The starting design is a 72-residue minibinder that lays two helices against the AraC-type arabinose-binding/dimerisation domain-containing protein from Nitrososphaerota. Its structures and all the effects on binding described here are computed, not measured, and may be mistaken.

Target: MKRYQKFIKKGVNESLSKVPFHRKAPIKRLSMLSKKLIPKSSTHIAVHFVNSKKKIPGYSVLHKHDHDEINLILSERGKITYEIQLEDEVYKVTSPSTVFIPKGVRHKARVISGKGIFVCIIDPSLPCIQ

Starting binder: MSARERRIRAMLRQVERKKMALYDRGQELQAQMKANAGDAALVARLKAQFEEAIRQWNVYADIEDYLESLLQ

Here is the predicted structure of the unmutated complex.
């Protein structure tokens, strides 16, 4: 086996219903990076393929955690728009966009129109040396 | 907005508060499991409480779906 093969992994289909405190939704979700896939990594990355023409229920709740989170809101053709709630503030965010959510900030994301990709990145809130 | 719609939206706000509290409880339980990783009996008990919090959260999520259907 090549020396670095252990760092190259296929993404894994993982339903939202298998995520604690999440509901099933008609979106394709890939777990692209986690300690399960690459134990050396402290970063978690999931990718959602989203089409708002499908009825997508509220699958989460306003929540917080002790890690920074980054949401990338992307579309190859056209636009995708999300409603992003940060504490008591609500934003309409259209692709291409980045949302940086500091640890401890309550947040919730909901697609409102379009078709595209939502990338969730959860990275430990550590000094730049990590 | 009608009085009926106002009452349903008030119930939805209560349901969301319950779901948020259960999520926070789940986070606390996960932190306790990590802090006590060397005590297998305690971790097992904490995990059972974590799974119960998820079950209760899903009950409130079902209630939320029903209430939202009344506003269609």
């Amino acid at each position: 086996m090549k020396r670095y093969q252990k760092f190259i992994k296929k993404g894994v289909n993982e339903s939202l219903s298998k995520v604690p405190f999440h509901r099933k939704a008609p979106i394709k979700r890939l777990s692209m990076l986690s300690k399960k896939l690459i134990p050396k990594s402290s970063t978690h990355i999931a990718v959602h393929f989203v089409n708002s023409k499908k009825k997508i229920p509220g699958y989460s709740v306003l929540h917080k955690h002790d890690h920074d989170e980054i949401n990338l809101i992307l579309s190859e053709r056209g636009k995708i728009t999300y409603e992003i709630q940060l504490e008591d503030e609500v934003y309409k965010v259209t692709s291409p966009s980045t949302v940086f959510i500091p640890k401890g900030v309550r947040h919730k994301a909901r697609v409102i129109s379009g078709k595209g990709i939502f990338v969730c990145i959860i990275d430990p809130s550590l000094p730049c040396i990590q | 907005m009608s009085a009926r719609e106002r009452r349903i939206r008030a119930m939805l706000r209560q349901v969301e508060r319950k779901k948020m509290a259960l999520y926070d409880r789940g986070q606390e339980l996960q932190a306790q499991m990590k802090a006590n990783a060397g005590d297998a009996a305690l971790v097992a008990r904490l995990k059972a409480q974590f799974e119960e919090a998820i079950r209760q959260w899903n009950v409130y999520a079902d209630i939320e779906d029903y209430l939202e259907s009344l506003l269609q």

On the binder's first helix, Lys19, Met20 and Tyr23 rest against the target's Val61 to His63 loop, while Glu16 and Asp24 form salt bridges with target Lys108 and Arg106, respectively. On the second, Phe50, Ala53, Ile54 and Trp57 gather around target Phe21, and Asp62 and Asp65 pair with target Arg23. Each round makes substitutions in the binder and compares the result with the reference, the best design so far.

What does Tyr23Asn + Gln27Tyr do to the first helix? It is predicted to boost binding, and becomes the reference. Asn23 keeps the contact with target Phe21 but gives up Val61 and His63. One turn along, where glutamine only grazed the target, Tyr27 lies against its His65, Leu126 and Cys128. That new aromatic contact may outweigh the loss, though the two substitutions are not tested separately.

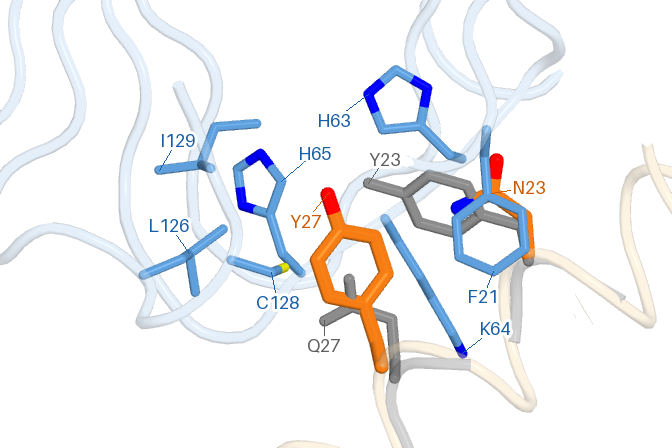
Tyr23Asn + Gln27Tyr near target Phe21, His65, Leu126 and Cys128, with old side chains gray, new ones orange and target residues blue. These views use one predicted model apiece and draw its polar contacts as dashes; a bond that most other predictions lack is treated as absent in the text.

How does Asn23Gly + Tyr27Leu fare at the same positions? It is predicted to diminish binding sharply, leaving no reliable bound arrangement. Glycine has no side chain to offer target Phe21 and tends to loosen helices, while leucine may cover less of the patch around target His65.

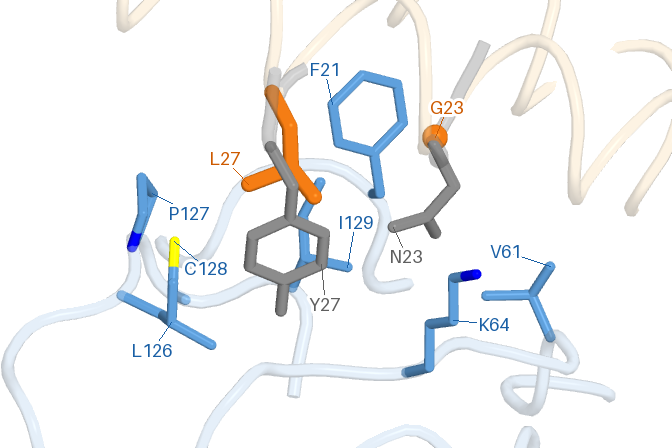
Asn23Gly + Tyr27Leu near target Phe21, Lys64 and Leu126.

What happens on the second helix with Phe50Leu + Ala61Val? Predicted binding is greatly diminished, and the binder's placement becomes uncertain. Leucine removes the ring that met target Pro20 and Phe21. Valine, a poorer helix former than alanine, may also crowd the spot where the binder's backbone hydrogen-bonds to target Arg23.

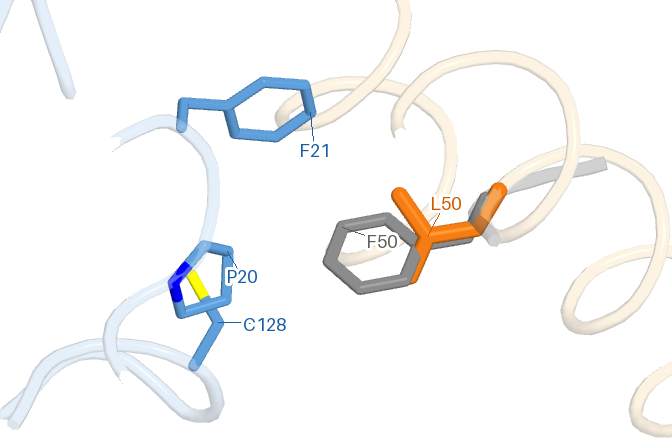
Phe50Leu, overlaid on the earlier pose, beside target Pro20 and Phe21.

And Leu22Asn + Phe50Tyr? This pair is predicted to diminish binding severely, with no dependable pose. Binder Leu22 only brushes target Phe21, so it may matter more for the binder's own fold. Tyr50 brings a hydroxyl to a largely nonpolar contact with target Pro20 and Phe21.

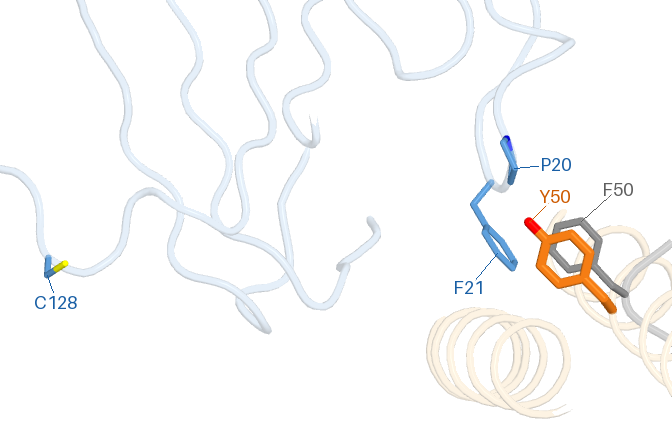
Phe50Tyr beside target Pro20, Phe21 and Cys128.

Where does Leu22Phe + Trp57Phe lead? To a steep drop in predicted binding, and no settled complex. Binder Trp57 spans target Phe21, His22, Arg23 and Val61, bridging two loops. A single ring may be too small for that job, although extra bulk at binder position 22 could also be responsible.

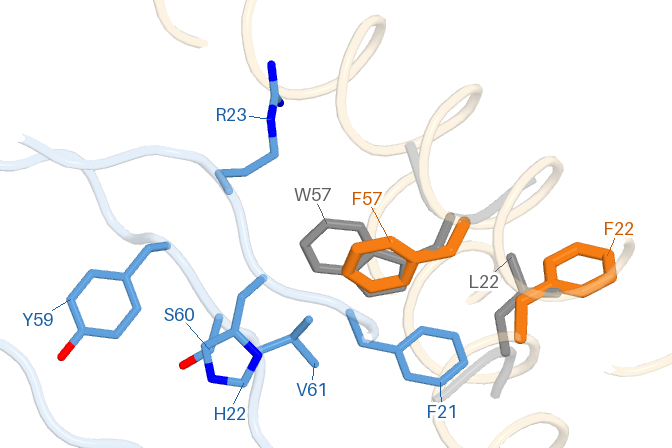
Leu22Phe + Trp57Phe, overlaid on the earlier pose, near target Phe21, Arg23 and Val61.

What comes of Asn23Ser + Phe50Tyr? It is predicted to diminish binding. Ser23 still touches target Phe21, but Tyr50 loses that residue and keeps only Pro20. Binder Tyr27 trades target Leu126 for Phe21 and His63, and binder Met20 leaves target Arg106. Since Tyr50 permits a pose here, it may not be the sole cause of the earlier collapse alongside Asn22.

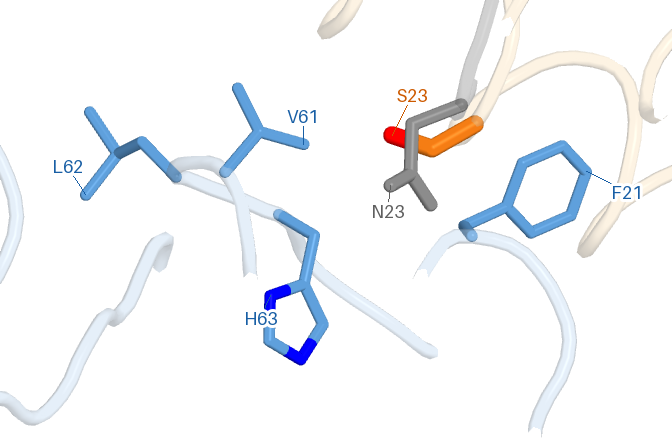
Asn23Ser beside target Phe21, Val61 and His63.

How does the interface respond to Glu16Gln + Trp57Lys? Binding is predicted to diminish drastically, with no trustworthy pose. Glutamine lacks the charge that paired with target Lys108. Lysine replaces a broad ring with a flexible, positive chain next to target Arg23, so lost packing and repulsion are both plausible.

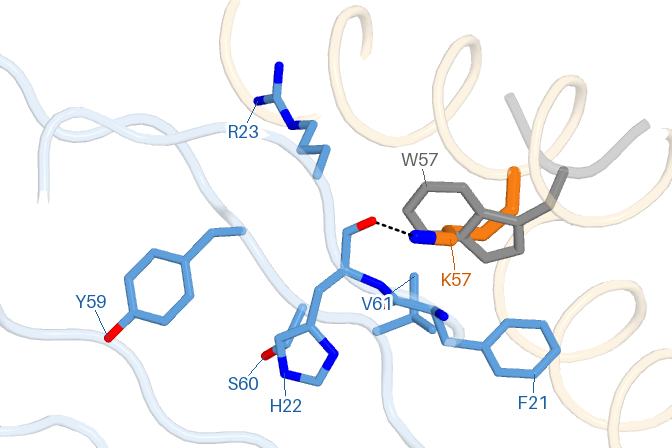
Trp57Lys beside target Phe21, His22, Arg23 and Val61.

What about Asn23Asp + Ile54Thr? Predicted binding diminishes heavily, and the model cannot place the binder with confidence. Both original side chains touch target Phe21. Adding a charge on one side of that ring and a hydroxyl on the other probably makes it costlier to bury.

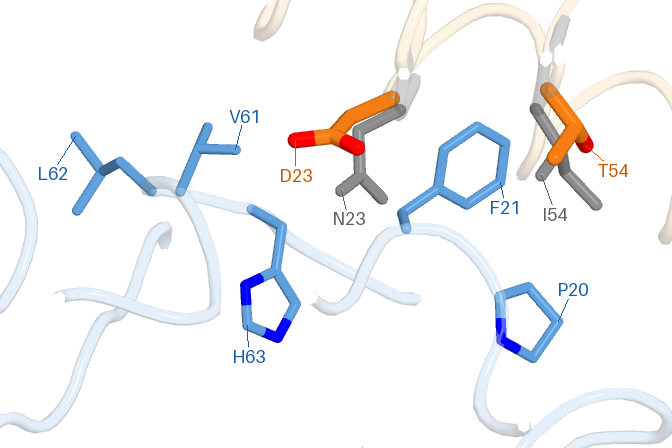
Asn23Asp + Ile54Thr, overlaid on the earlier pose, around target Pro20 and Phe21.

What follows from Met20Phe + Asn23Thr? A large predicted loss of binding, without a convincing pose. Flexible Met20 fits against target Val61, Leu62 and Arg106, where a rigid ring may not. Threonine, branched close to the backbone, could also strain the helix beside target Phe21.

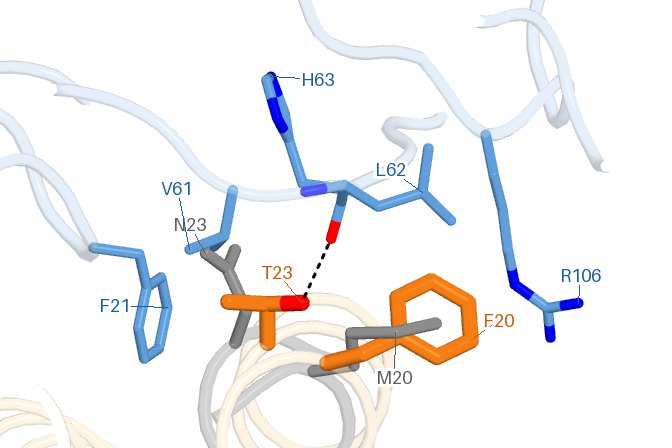
Met20Phe + Asn23Thr near target Phe21, Val61, Leu62 and Arg106.

How does Phe50Ser + Ile54Thr turn out? It is predicted to diminish binding greatly, and no clear docking emerges. Two nonpolar side chains covering target Pro20 and Phe21 become smaller and polar, which likely dismantles much of the hydrophobic contact.

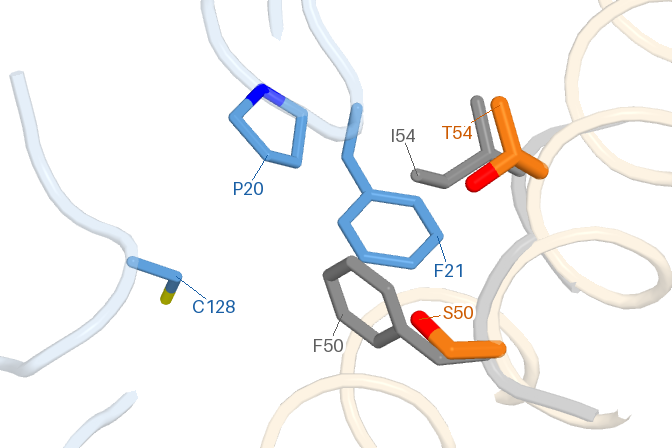
Phe50Ser + Ile54Thr, overlaid on the earlier pose, beside target Pro20 and Phe21.

What is the effect of Lys19Met + Lys34Arg? The pair is predicted to boost binding and is carried forward. Met19 keeps the contact with target Val61, now without a charge. Lys34 merely skimmed target Pro127, whereas arginine's broad charged tip makes a salt bridge with target Asp66 and a hydrogen bond to His67. Binder Asn23 also reaches target His63, Glu64 replaces Asp62 as a partner of target Arg23, and Glu16 loses its bridge to target Lys108. Either substitution could supply the gain.

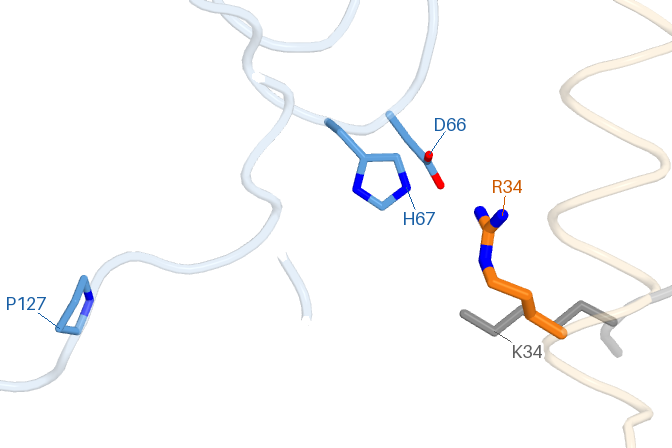
Lys34Arg beside target Asp66, His67 and Pro127.

What does Met20Trp + Gly26Trp bring? Predicted binding is much diminished, and the pose is left unresolved. Tryptophan may overfill the space by target Val61 and Leu62, echoing the round with phenylalanine there. Binder Gly26 sits just within reach of target Phe21, so a large ring could clash there too.

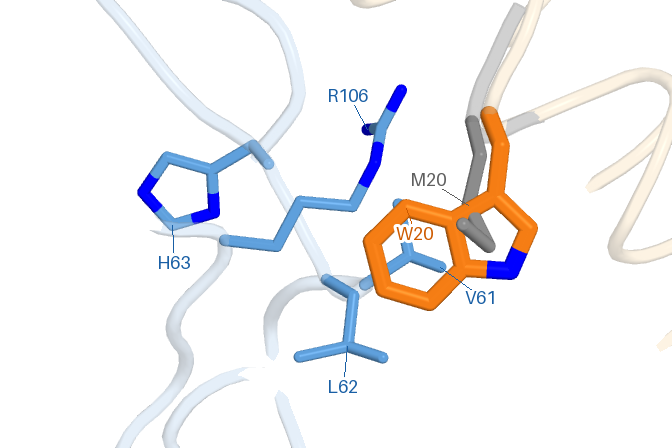
Met20Trp, overlaid on the earlier pose, beside target Val61, Leu62 and Arg106.

And if the substitutions are Asn23Leu + Gly26Leu? They are predicted to diminish binding markedly, yielding no credible complex. Asn23 touches target Phe21 and His63, and Gly26 lies close to the same phenylalanine. Leucine suits an aromatic neighbor chemically, so crowding is the likelier problem.

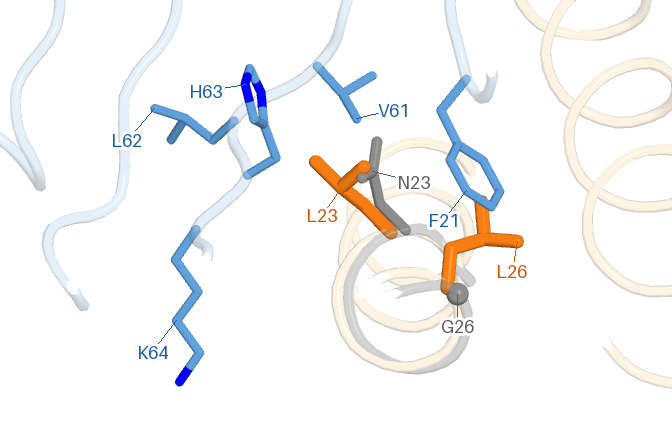
Asn23Leu + Gly26Leu, overlaid on the earlier pose, near target Phe21 and His63.

What changes with Met20Ile + Ile54Val? Binding gets a predicted boost, making this the reference. Ile20 holds target Val61 and Leu62 while releasing Arg106, Val54 retains target Pro20 and Phe21, and binder Glu16 regains its bridge to target Lys108. Compact nonpolar side chains may fit more snugly. Valine resembles threonine in shape, hinting that polarity hurt in the Thr54 variants, though both carried a second substitution.

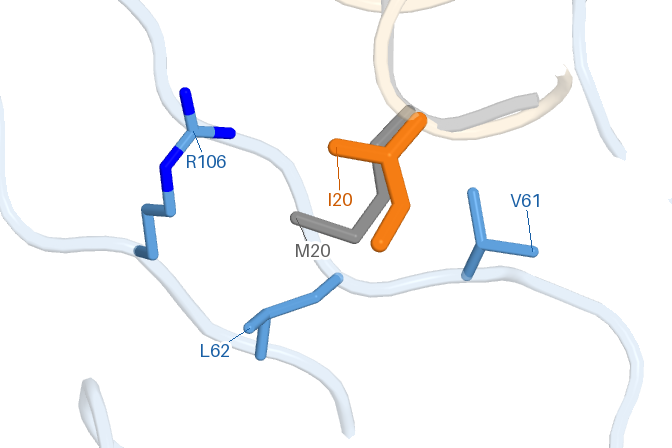
Met20Ile beside target Val61, Leu62 and Arg106.

How does Asn23Leu + Tyr27Gln compare? It is predicted to diminish binding. Leu23 keeps target Phe21 and His63 but drops Val61, which Asn23 now reaches. Tyr27 covers target Phe21 and His63 to His65 in the reference, whereas glutamine offers only a hydrogen bond to the Lys64 backbone. Binder Arg34 loses target Asp66, although Trp57 adds target Ser60. A pose survives with Leu23, casting suspicion on Leu26 in the earlier pairing.

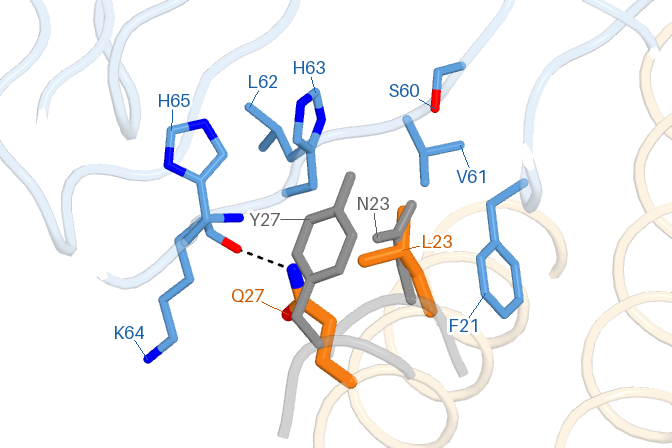
Asn23Leu + Tyr27Gln near target Phe21, His63, Lys64 and His65.

What results from Leu12Met + Gln30Ser? It is predicted to boost binding and is kept. Binder position 12 has no lasting target contact before or after. Gln30 grazed target Leu126 and Cys128, serine grazes only Cys128, and binder Glu16 newly touches target Val61. These small shifts do not explain the gain.

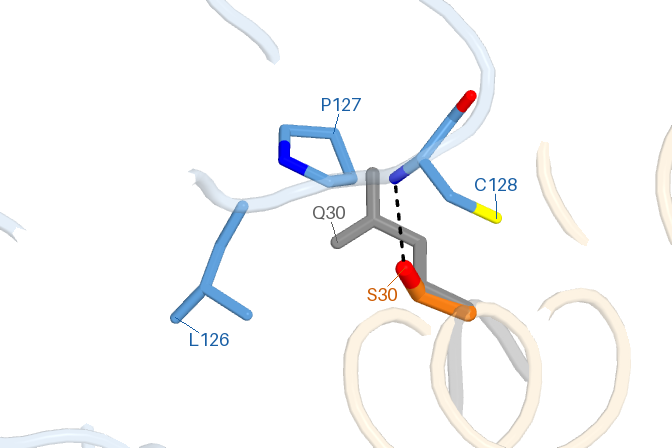
Gln30Ser beside target Leu126, Pro127 and Cys128.

This design is the best overall, with a confidently modelled interface and far better predicted binding than the start. It carries Leu12Met + Lys19Met + Met20Ile + Tyr23Asn + Gln27Tyr + Gln30Ser + Lys34Arg + Ile54Val.

Final binder: MSARERRIRAMMRQVERKMIALNDRGYELSAQMRANAGDAALVARLKAQFEEAVRQWNVYADIEDYLESLLQ

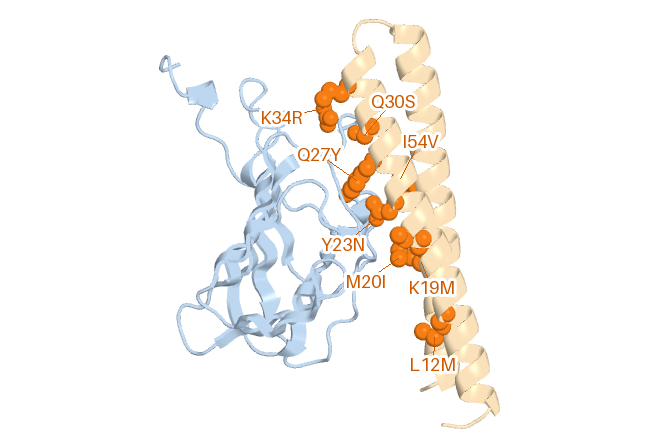
The final complex, with the target pale blue, the binder pale orange and side chains that differ from the start as orange spheres.

For this target, the predictions favor a nonpolar cradle around its Phe21, built from binder Phe50, Ala53 and Val54, with Trp57 reaching across to target Val61. On the first helix they favor Met19 and Ile20 against target Val61, a modest Asn23 beside target Phe21, and aromatic Tyr27 along target His63 to His65. Charged binder residues complete the rim: Glu16 pairs with target Lys108, Asp24 with Arg106, and Glu64 and Asp65 with Arg23, while binder Arg34 hydrogen-bonds to target His67.

The predictions disfavor replacing the binder's rings at 27, 50 and 57, adding polarity at 54, placing aromatics at 20, or adding bulk at 26. Because every round changes two residues, these preferences for individual positions remain inferences.